Refining a nanobody against the FMN reductase NtaB

NtaB is an NADH-dependent FMN reductase from Alphaproteobacteria. The site on it consisted of two stretches of loop and strand, mixing exposed backbone, aspartates and hydrophobic side chains.

The target sequence: MNAFDPTQDARAFRDALGAYATGVTVVTVPSADGPIGITANSFASVSLDPPLVLWSPAKSSKRFNYFTGAKHFAIHVLDAHQKQLCDGFTKNKSAFDGFDVSMNENNVPLIEGCLARFECSLHAEHDAGDHTIIIGQVTRAQSRDGLPLLFQSGKFVSLKG

The starting nanobody: QVQLVESGGGLVQAGGSLRLSCGASGTTSRSVWTGWYRQASGKQRELVASITLNGVAYYADSVKGRFTISRDNAKNTVYLQMNSLKPEDTAVYYCKAIFSLSGKLRSYWGQGTQVTVSS

Computed backbone of the complex, before any changes:
Amino acid sequence: MNAFDPTQDARAFRDALGAYATGVTVVTVPSADGPIGITANSFASVSLDPPLVLWSPAKSSKRFNYFTGAKHFAIHVLDAHQKQLCDGFTKNKSAFDGFDVSMNENNVPLIEGCLARFECSLHAEHDAGDHTIIIGQVTRAQSRDGLPLLFQSGKFVSLKG
Amino acid sequence: QVQLVESGGGLVQAGGSLRLSCGASGTTSRSVWTGWYRQASGKQRELVASITLNGVAYYADSVKGRFTISRDNAKNTVYLQMNSLKPEDTAVYYCKAIFSLSGKLRSYWGQGTQVTVSS
Repeated sequence: MNAFDPTQDARAFRDALGAYATGVTVVTVPSADGPIGITANSFASVSLDPPLVLWSPAKSSKRFNYFTGAKHFAIHVLDAHQKQLCDGFTKNKSAFDGFDVSMNENNVPLIEGCLARFECSLHAEHDAGDHTIIIGQVTRAQSRDGLPLLFQSGKFVSLKG
Repeated sequence: QVQLVESGGGLVQAGGSLRLSCGASGTTSRSVWTGWYRQASGKQRELVASITLNGVAYYADSVKGRFTISRDNAKNTVYLQMNSLKPEDTAVYYCKAIFSLSGKLRSYWGQGTQVTVSS
């Protein structure tokens, strides 16, 4: 592998980024258009005290404006068996029908049965090139045992059970 | 079976008022979100107003200050009060409501009601 300038070879840069395996999340918000969700794999922890997490929507997404400036949102870490949720929200911002969903006190859609769920208040937003970094303070969290839905090198993969 | 029934449409002169109702039957649950959409002939359906279970309302810029959305939870009904009507408000108006039924979200559309504003 030869070193390269990422500004000169976007495909090679994307491939290198793909070597880092991630979980898969669905981020949800309330909106004028009703409950909105988006599939994302940019989730990361930030801090334990205060409890902070982040994710980064693309500015080019048609859904971008639902998430930037949202005072409350939830991040759902998907279980290995929840690829249907991943595919649903990849295709459709309103793909809630038929799933177990409740609303919290801030009208944030909460998808049930996920591996982990973080209910957030907006802590900060930072411009980051073609994305915005959204930092949430976690006000309520839950998790369970299970295997995660994983994404690496452009493919969904599984931990060997 | 959840059904949404719109009512209150009709013909009105410019500057007049109408109140649309979206009544839900077949459930005792209240909607978690209800929106009023309109579709003028040859145009895409557009959201004009929405309201959440706890009363947070949103309005399209074209109707802000003239339309008011409200809910009566005892009657399981959402209203759209349309004041200062203009000919460009002429459209079929549809309600859409989202319910949490047995822990699952379900979306429903009404059949639509015609609003015609004459000059």

All structures and binding effects here were computed, and none should be taken as an experimental result. Residues are numbered sequentially along each chain, without an antibody scheme. Each step altered the reference, meaning the best design so far, and was compared with it. Replaced residues always belong to the nanobody, and their contact partners to the target.

The first step put isoleucine in place of Arg30, leucine in place of Val32 and threonine in place of Ser107. Arg30 had no steady contact, Val32 rested against the target's Met103, and Ser107 hydrogen-bonded to Asp97. Predicted affinity rose, making this the reference. The contacts stayed the same, so they did not explain the gain, though the longer leucine may have fitted the methionine better.

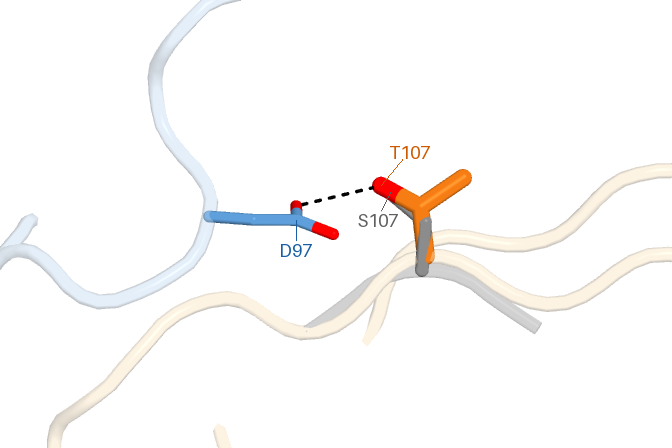
Threonine in place of Ser107 beside the target's Asp97, with the old side chain gray, the new one orange and target residues blue. These views use one predicted model apiece and draw its polar contacts as dashes; some don't hold up in repeat predictions, and the text doesn't count them.

Next came aspartate in place of Asn54, asparagine in place of Tyr58 and histidine in place of Leu105. Asn54 had hydrogen-bonded to the target's Asn107, Tyr58 had covered Ala32, and Leu105 had nestled against Phe96 and Val101 while bonding through its backbone to Gly98. Predicted affinity fell sharply, and no reliable binding arrangement emerged. Trading two greasy contact surfaces for polar groups was a plausible cause.

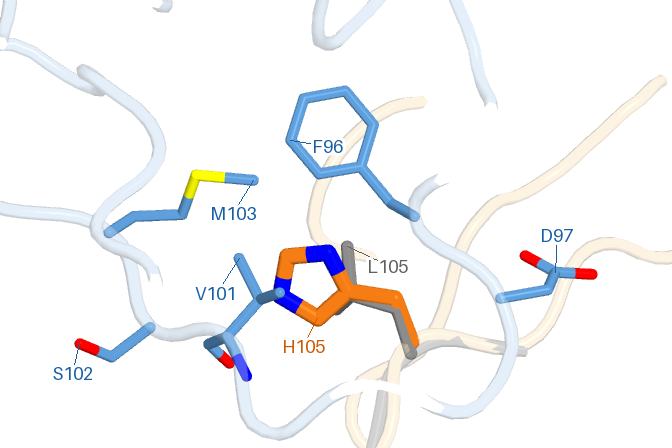
Histidine in place of Leu105, overlaid on the reference pose near the target's Phe96 and Val101.

Step three tried phenylalanine in place of Leu32, serine in place of Tyr58 and valine in place of Ile98, whose partners had been Met103, Ala32 and Pro35 respectively. The result was a large fall in predicted affinity, with the pose left uncertain. Shrinking two side chains may have removed useful packing.

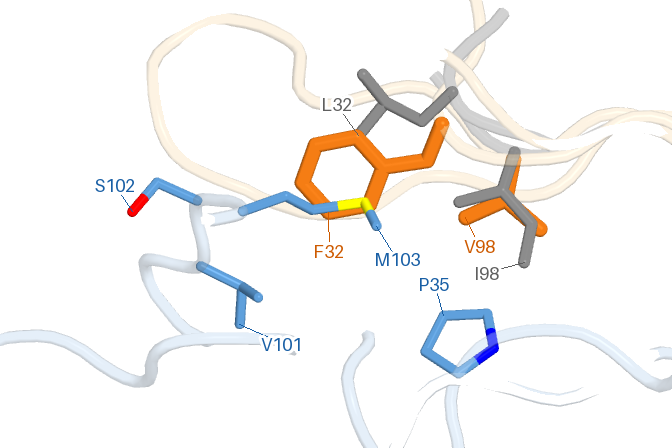
Phenylalanine in place of Leu32 and valine in place of Ile98, with the target's Pro35 and Met103.

The fourth step used serine in place of both Ile30, which had no lasting contact, and Thr107, which bonded to Asp97, plus tryptophan in place of Leu32, beside Met103. Predicted affinity fell. Tryptophan spread across the target's Val101, Ser102 and Met103, and the Asp97 bonds survived, so the wider contact offered no explanation for the loss.

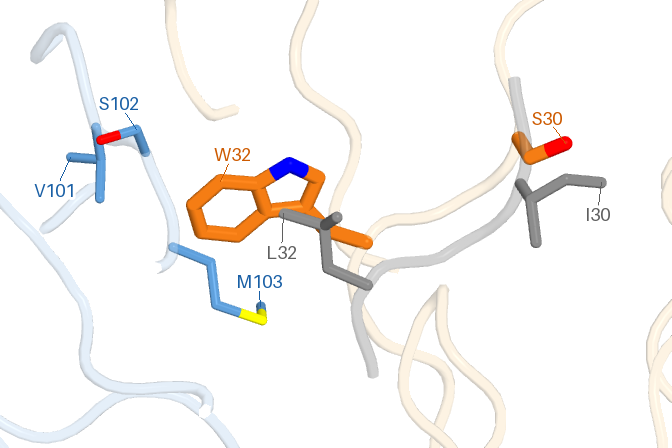
Tryptophan in place of Leu32 and serine in place of Ile30, with the target's Val101, Ser102 and Met103.

Step five put serine in place of Tyr58, over Ala32, and arginine in place of both Gly103 and Lys104. The glycine had grazed the target from Phe99 to Val101, while the lysine lay along Gly98 and Phe99 and formed a salt bridge with Asp100. Predicted affinity fell steeply, and the nanobody could not be placed with confidence. Extra positive charge near an aspartate was not enough, perhaps because the tyrosine ring was missing again.

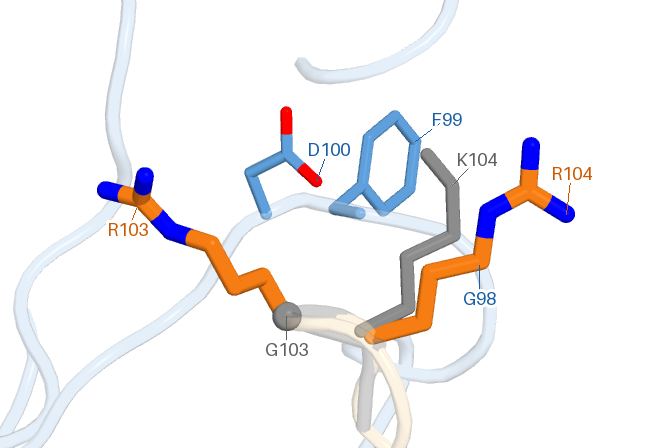
Arginine in place of Gly103 and Lys104, overlaid on the reference pose by the target's Gly98, Phe99 and Asp100.

In step six, valine went in place of Ser50, tryptophan in place of Leu105 and histidine in place of Thr107. Ser50 had hydrogen-bonded to the backbone of the target's Ala32, Leu105 had met Phe96 and Val101, and Thr107 had held Asp97. A large fall in predicted affinity followed, with no dependable pose. The loss of two small, hydrogen-bonding hydroxyl groups may have contributed.

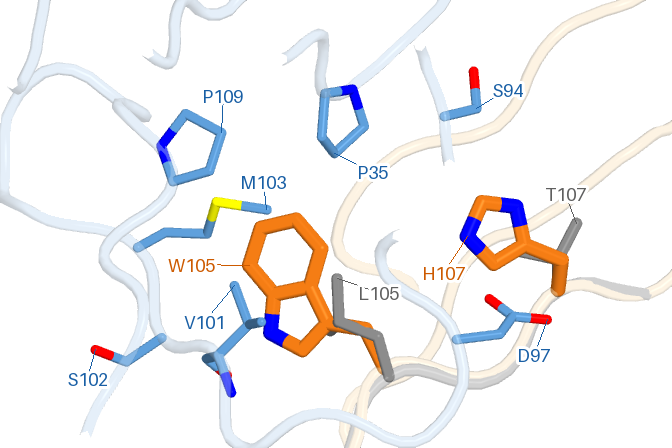
Tryptophan in place of Leu105 and histidine in place of Thr107, overlaid on the reference pose near the target's Pro35, Asp97 and Val101.

The same positions, with the same partners, then received aspartate in place of Ser50, glutamine in place of Leu105 and arginine in place of Thr107. Again predicted affinity fell far and the pose was unresolved. Aspartate normally cannot donate a hydrogen bond as serine does, and glutamine was probably a poor match for hydrophobic neighbors.

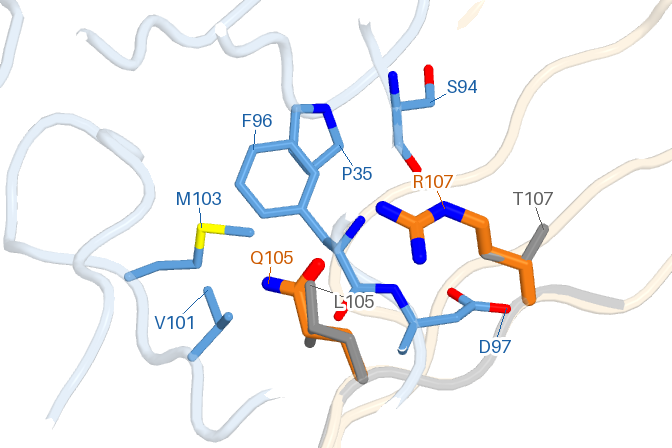
Glutamine in place of Leu105 and arginine in place of Thr107, overlaid on the reference pose near the target's Phe96, Asp97 and Val101.

Step eight restored valine in place of Leu32, against Met103, and serine in place of Thr107, at Asp97. Predicted affinity fell. Valine still reached the methionine, but serine had no stable contact, and the nanobody's Leu105 lost its backbone bond to Gly98. Since Ile30 remained, leucine, threonine or both had apparently contributed to the first gain.

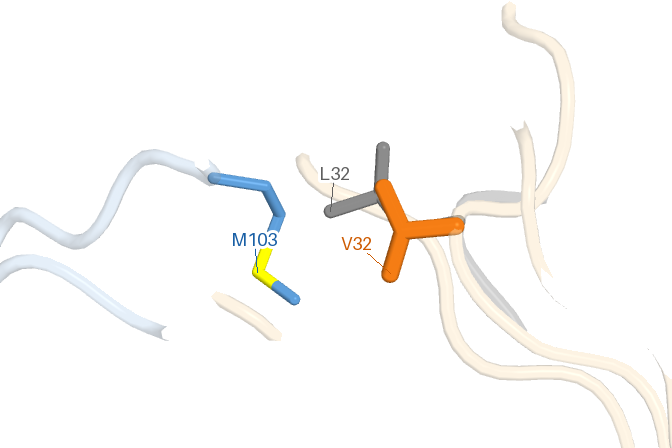
Valine in place of Leu32 beside the target's Met103.

The ninth step brought phenylalanine in place of Ser29, which had no regular partner, and leucine in place of Ile98, which leaned on Pro35. Predicted affinity rose, and both were carried forward. Phe29 made no steady contact, Leu98 stayed on the proline, and the nanobody's Lys104 lost its salt bridge to Asp100. The contacts gave no clear reason, although leucine's different branching might have suited the proline ring.

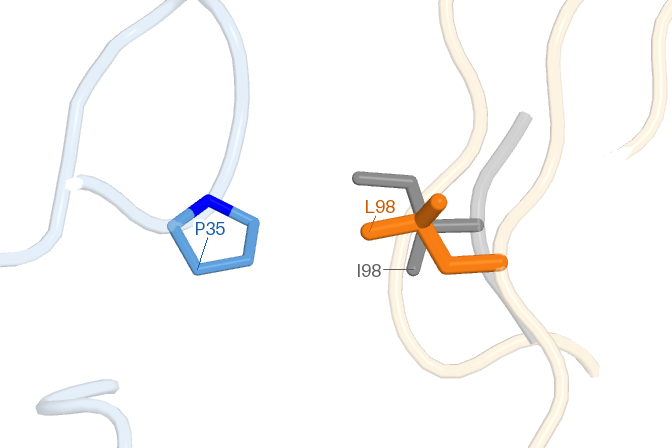
Leucine in place of Ile98 beside the target's Pro35.

Step ten tested isoleucine in place of Thr52, arginine in place of Lys104 and valine in place of Arg106. These had touched the target's Asn107, Gly98 and, only lightly, Asp97. Predicted affinity fell heavily, without a trustworthy pose. Isoleucine removed a hydroxyl beside a polar amide and valine removed positive charge near an aspartate, either of which could have mattered.

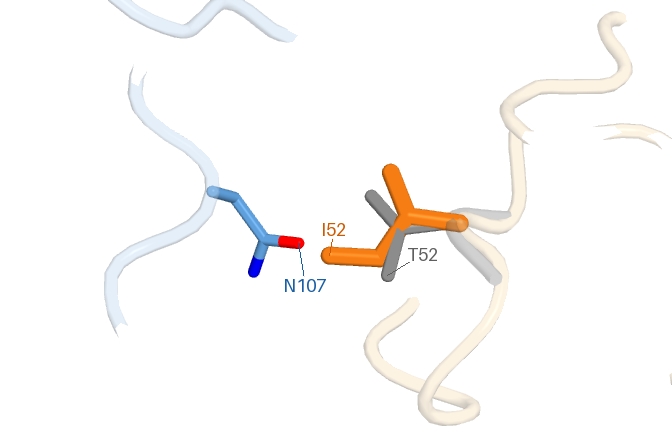
Isoleucine in place of Thr52, overlaid on the reference pose by the target's Asn107.

Step eleven placed tyrosine in place of Thr52, threonine in place of Val56 and serine in place of Thr107. Thr52 had rested on the target's Asn107, Val56 had brushed it, and Thr107 had bonded to Asp97. Predicted affinity rose, and this became the reference. Tyr52 reached Pro30, Gly34, Met103 and Asn107 and hydrogen-bonded to the backbone of Ser31, apparently tying the two target stretches together. Thr56 bonded to Asn107, Ser107 kept hold of Asp97, and the nanobody's Tyr37 gained a bond to Asp33. The additions at 52 and 56 were the likeliest source of the gain.

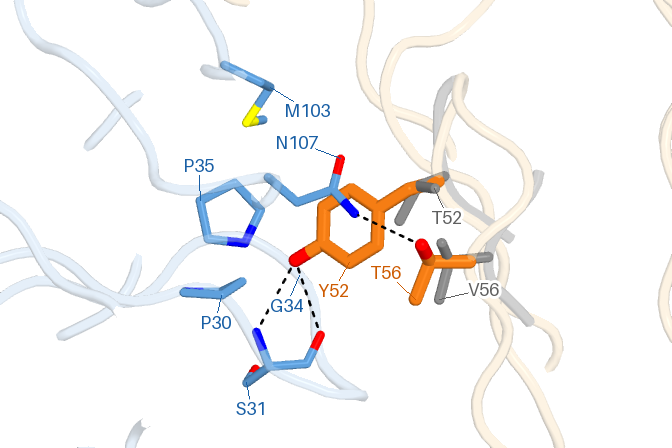
Tyrosine in place of Thr52 and threonine in place of Val56, with the target's Pro30, Ser31, Gly34, Met103 and Asn107.

Then came lysine in place of Tyr52, with its spread of contacts from Pro30 to Asn107, and glycine in place of Arg106, which skimmed Asp97 and Gly98. Predicted affinity fell a long way, and no convincing pose remained. Lysine lacked the ring's flat surface, and glycine may have loosened the nanobody's CDR3 loop.

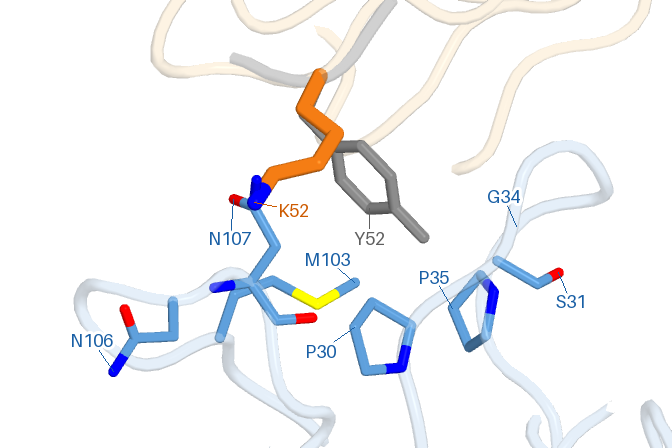
Lysine in place of Tyr52, overlaid on the reference pose near the target's Pro30, Ser31, Met103 and Asn107.

Step thirteen returned threonine in place of Tyr52, valine in place of Thr56 and isoleucine in place of Leu98. The outgoing residues had bridged the two stretches, bonded to Asn107 and contacted Pro35, respectively. The fall in predicted affinity was large. Thr52 only grazed the target's Asn107, Val56 lost contact and Tyr37's bond to Asp33 disappeared, while Ile98 still met Pro35. This supported the value of Tyr52 and Thr56 without isolating either.

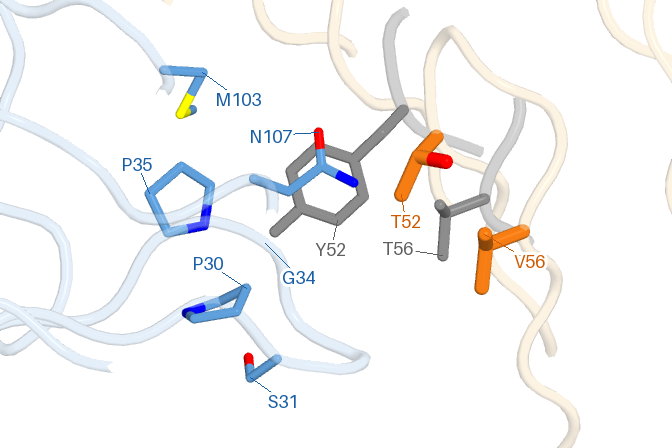
Threonine in place of Tyr52 and valine in place of Thr56, with the target's Pro30, Ser31, Met103 and Asn107.

Step fourteen put leucine in place of Trp33 and Gly103, and tyrosine in place of Leu105. Trp33 had lain against the target's Asp33 and Gly34, Gly103 had brushed Phe99 and Asp100, and Leu105 had met Phe96 and Val101. Predicted affinity held about level, and the reference stayed. Tyr105 extended to Pro35, Met103 and Pro109 and bonded to the backbone of Ser102, while Leu103 met Asp100 and bonded through its backbone to Val101. However, Leu33 made only faint contact and Thr56 lost its bond to Asn107, so gains and losses may have cancelled.

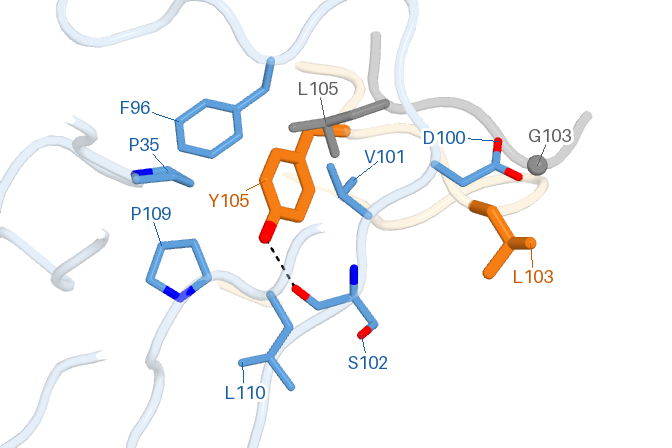
Tyrosine in place of Leu105 and leucine in place of Gly103, with the target's Pro35, Phe96, Asp100 and Val101.

Step fifteen introduced methionine in place of Leu32, glutamate in place of Ser50 and tyrosine in place of Gly103. Their predecessors had touched Met103, bonded to the Ala32 backbone and skirted Phe99 and Asp100. Predicted affinity fell sharply, leaving the binding arrangement in doubt. A long acidic side chain probably fitted badly where serine had approached the target's backbone.

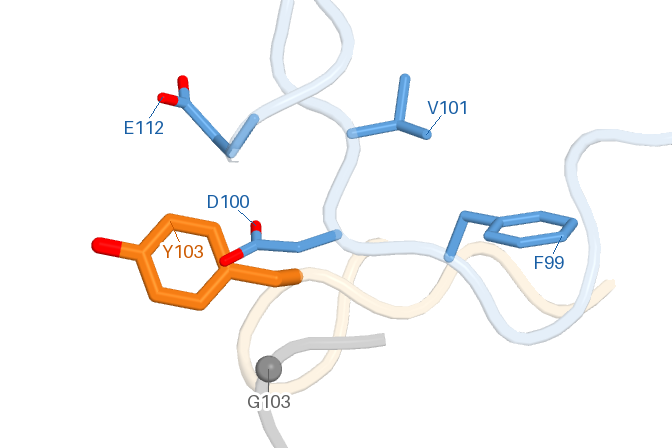
Tyrosine in place of Gly103, overlaid on the reference pose near the target's Phe99, Asp100 and Val101.

Step sixteen combined lysine in place of Leu32, beside Met103, methionine in place of Ser50, bonded to Ala32, and arginine in place of Tyr58, which covered Ser31 and Ala32. Predicted affinity fell far, with no credible pose. Putting charges at two packing positions and removing serine's hydroxyl could each have done harm.

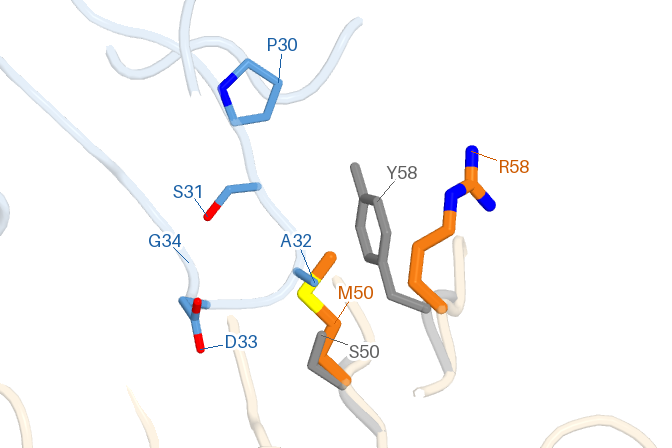
Arginine in place of Tyr58 and methionine in place of Ser50, overlaid on the reference pose along the target's Pro30 to Gly34.

The best design was the one from step eleven, carrying Phe29, Ile30, Leu32, Tyr52, Thr56 and Leu98. Its predicted affinity had risen far above that of the start, and its interface was modelled with confidence.

The final sequence: QVQLVESGGGLVQAGGSLRLSCGASGTTFISLWTGWYRQASGKQRELVASIYLNGTAYYADSVKGRFTISRDNAKNTVYLQMNSLKPEDTAVYYCKALFSLSGKLRSYWGQGTQVTVSS

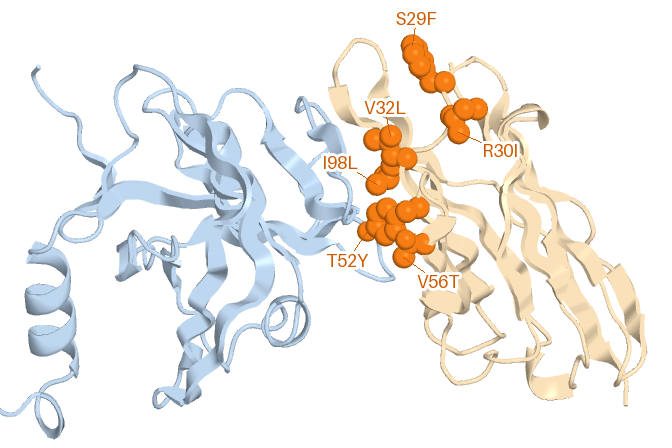
The final complex, with the target pale blue, the nanobody pale orange and side chains that differ from the start as orange spheres.

Overall, the predictions favored hydrophobic packing edged with neutral hydrogen bonds. On the nanobody, that meant tyrosine at 52 to span the site, tyrosine at 58 over the target's Ser31 and Ala32, and leucines at 32, 98 and 105 against Met103, Pro35 and the Phe96 and Val101 pair. Small polar residues suited the rest: Ser50 at the target's Ala32 backbone, Asn54 and Thr56 at its Asn107, and serine or threonine at 107 facing its Asp97. The salt bridge to Asp100 appeared dispensable, and tyrosine at 105 was tolerated in one combination.

The predictions disfavored designs that enlarged Ser50, removed the ring of Tyr58, replaced Arg106 or put charged or strongly polar residues at the packing positions. Because these replacements always came with others, each is a caution rather than an isolated effect.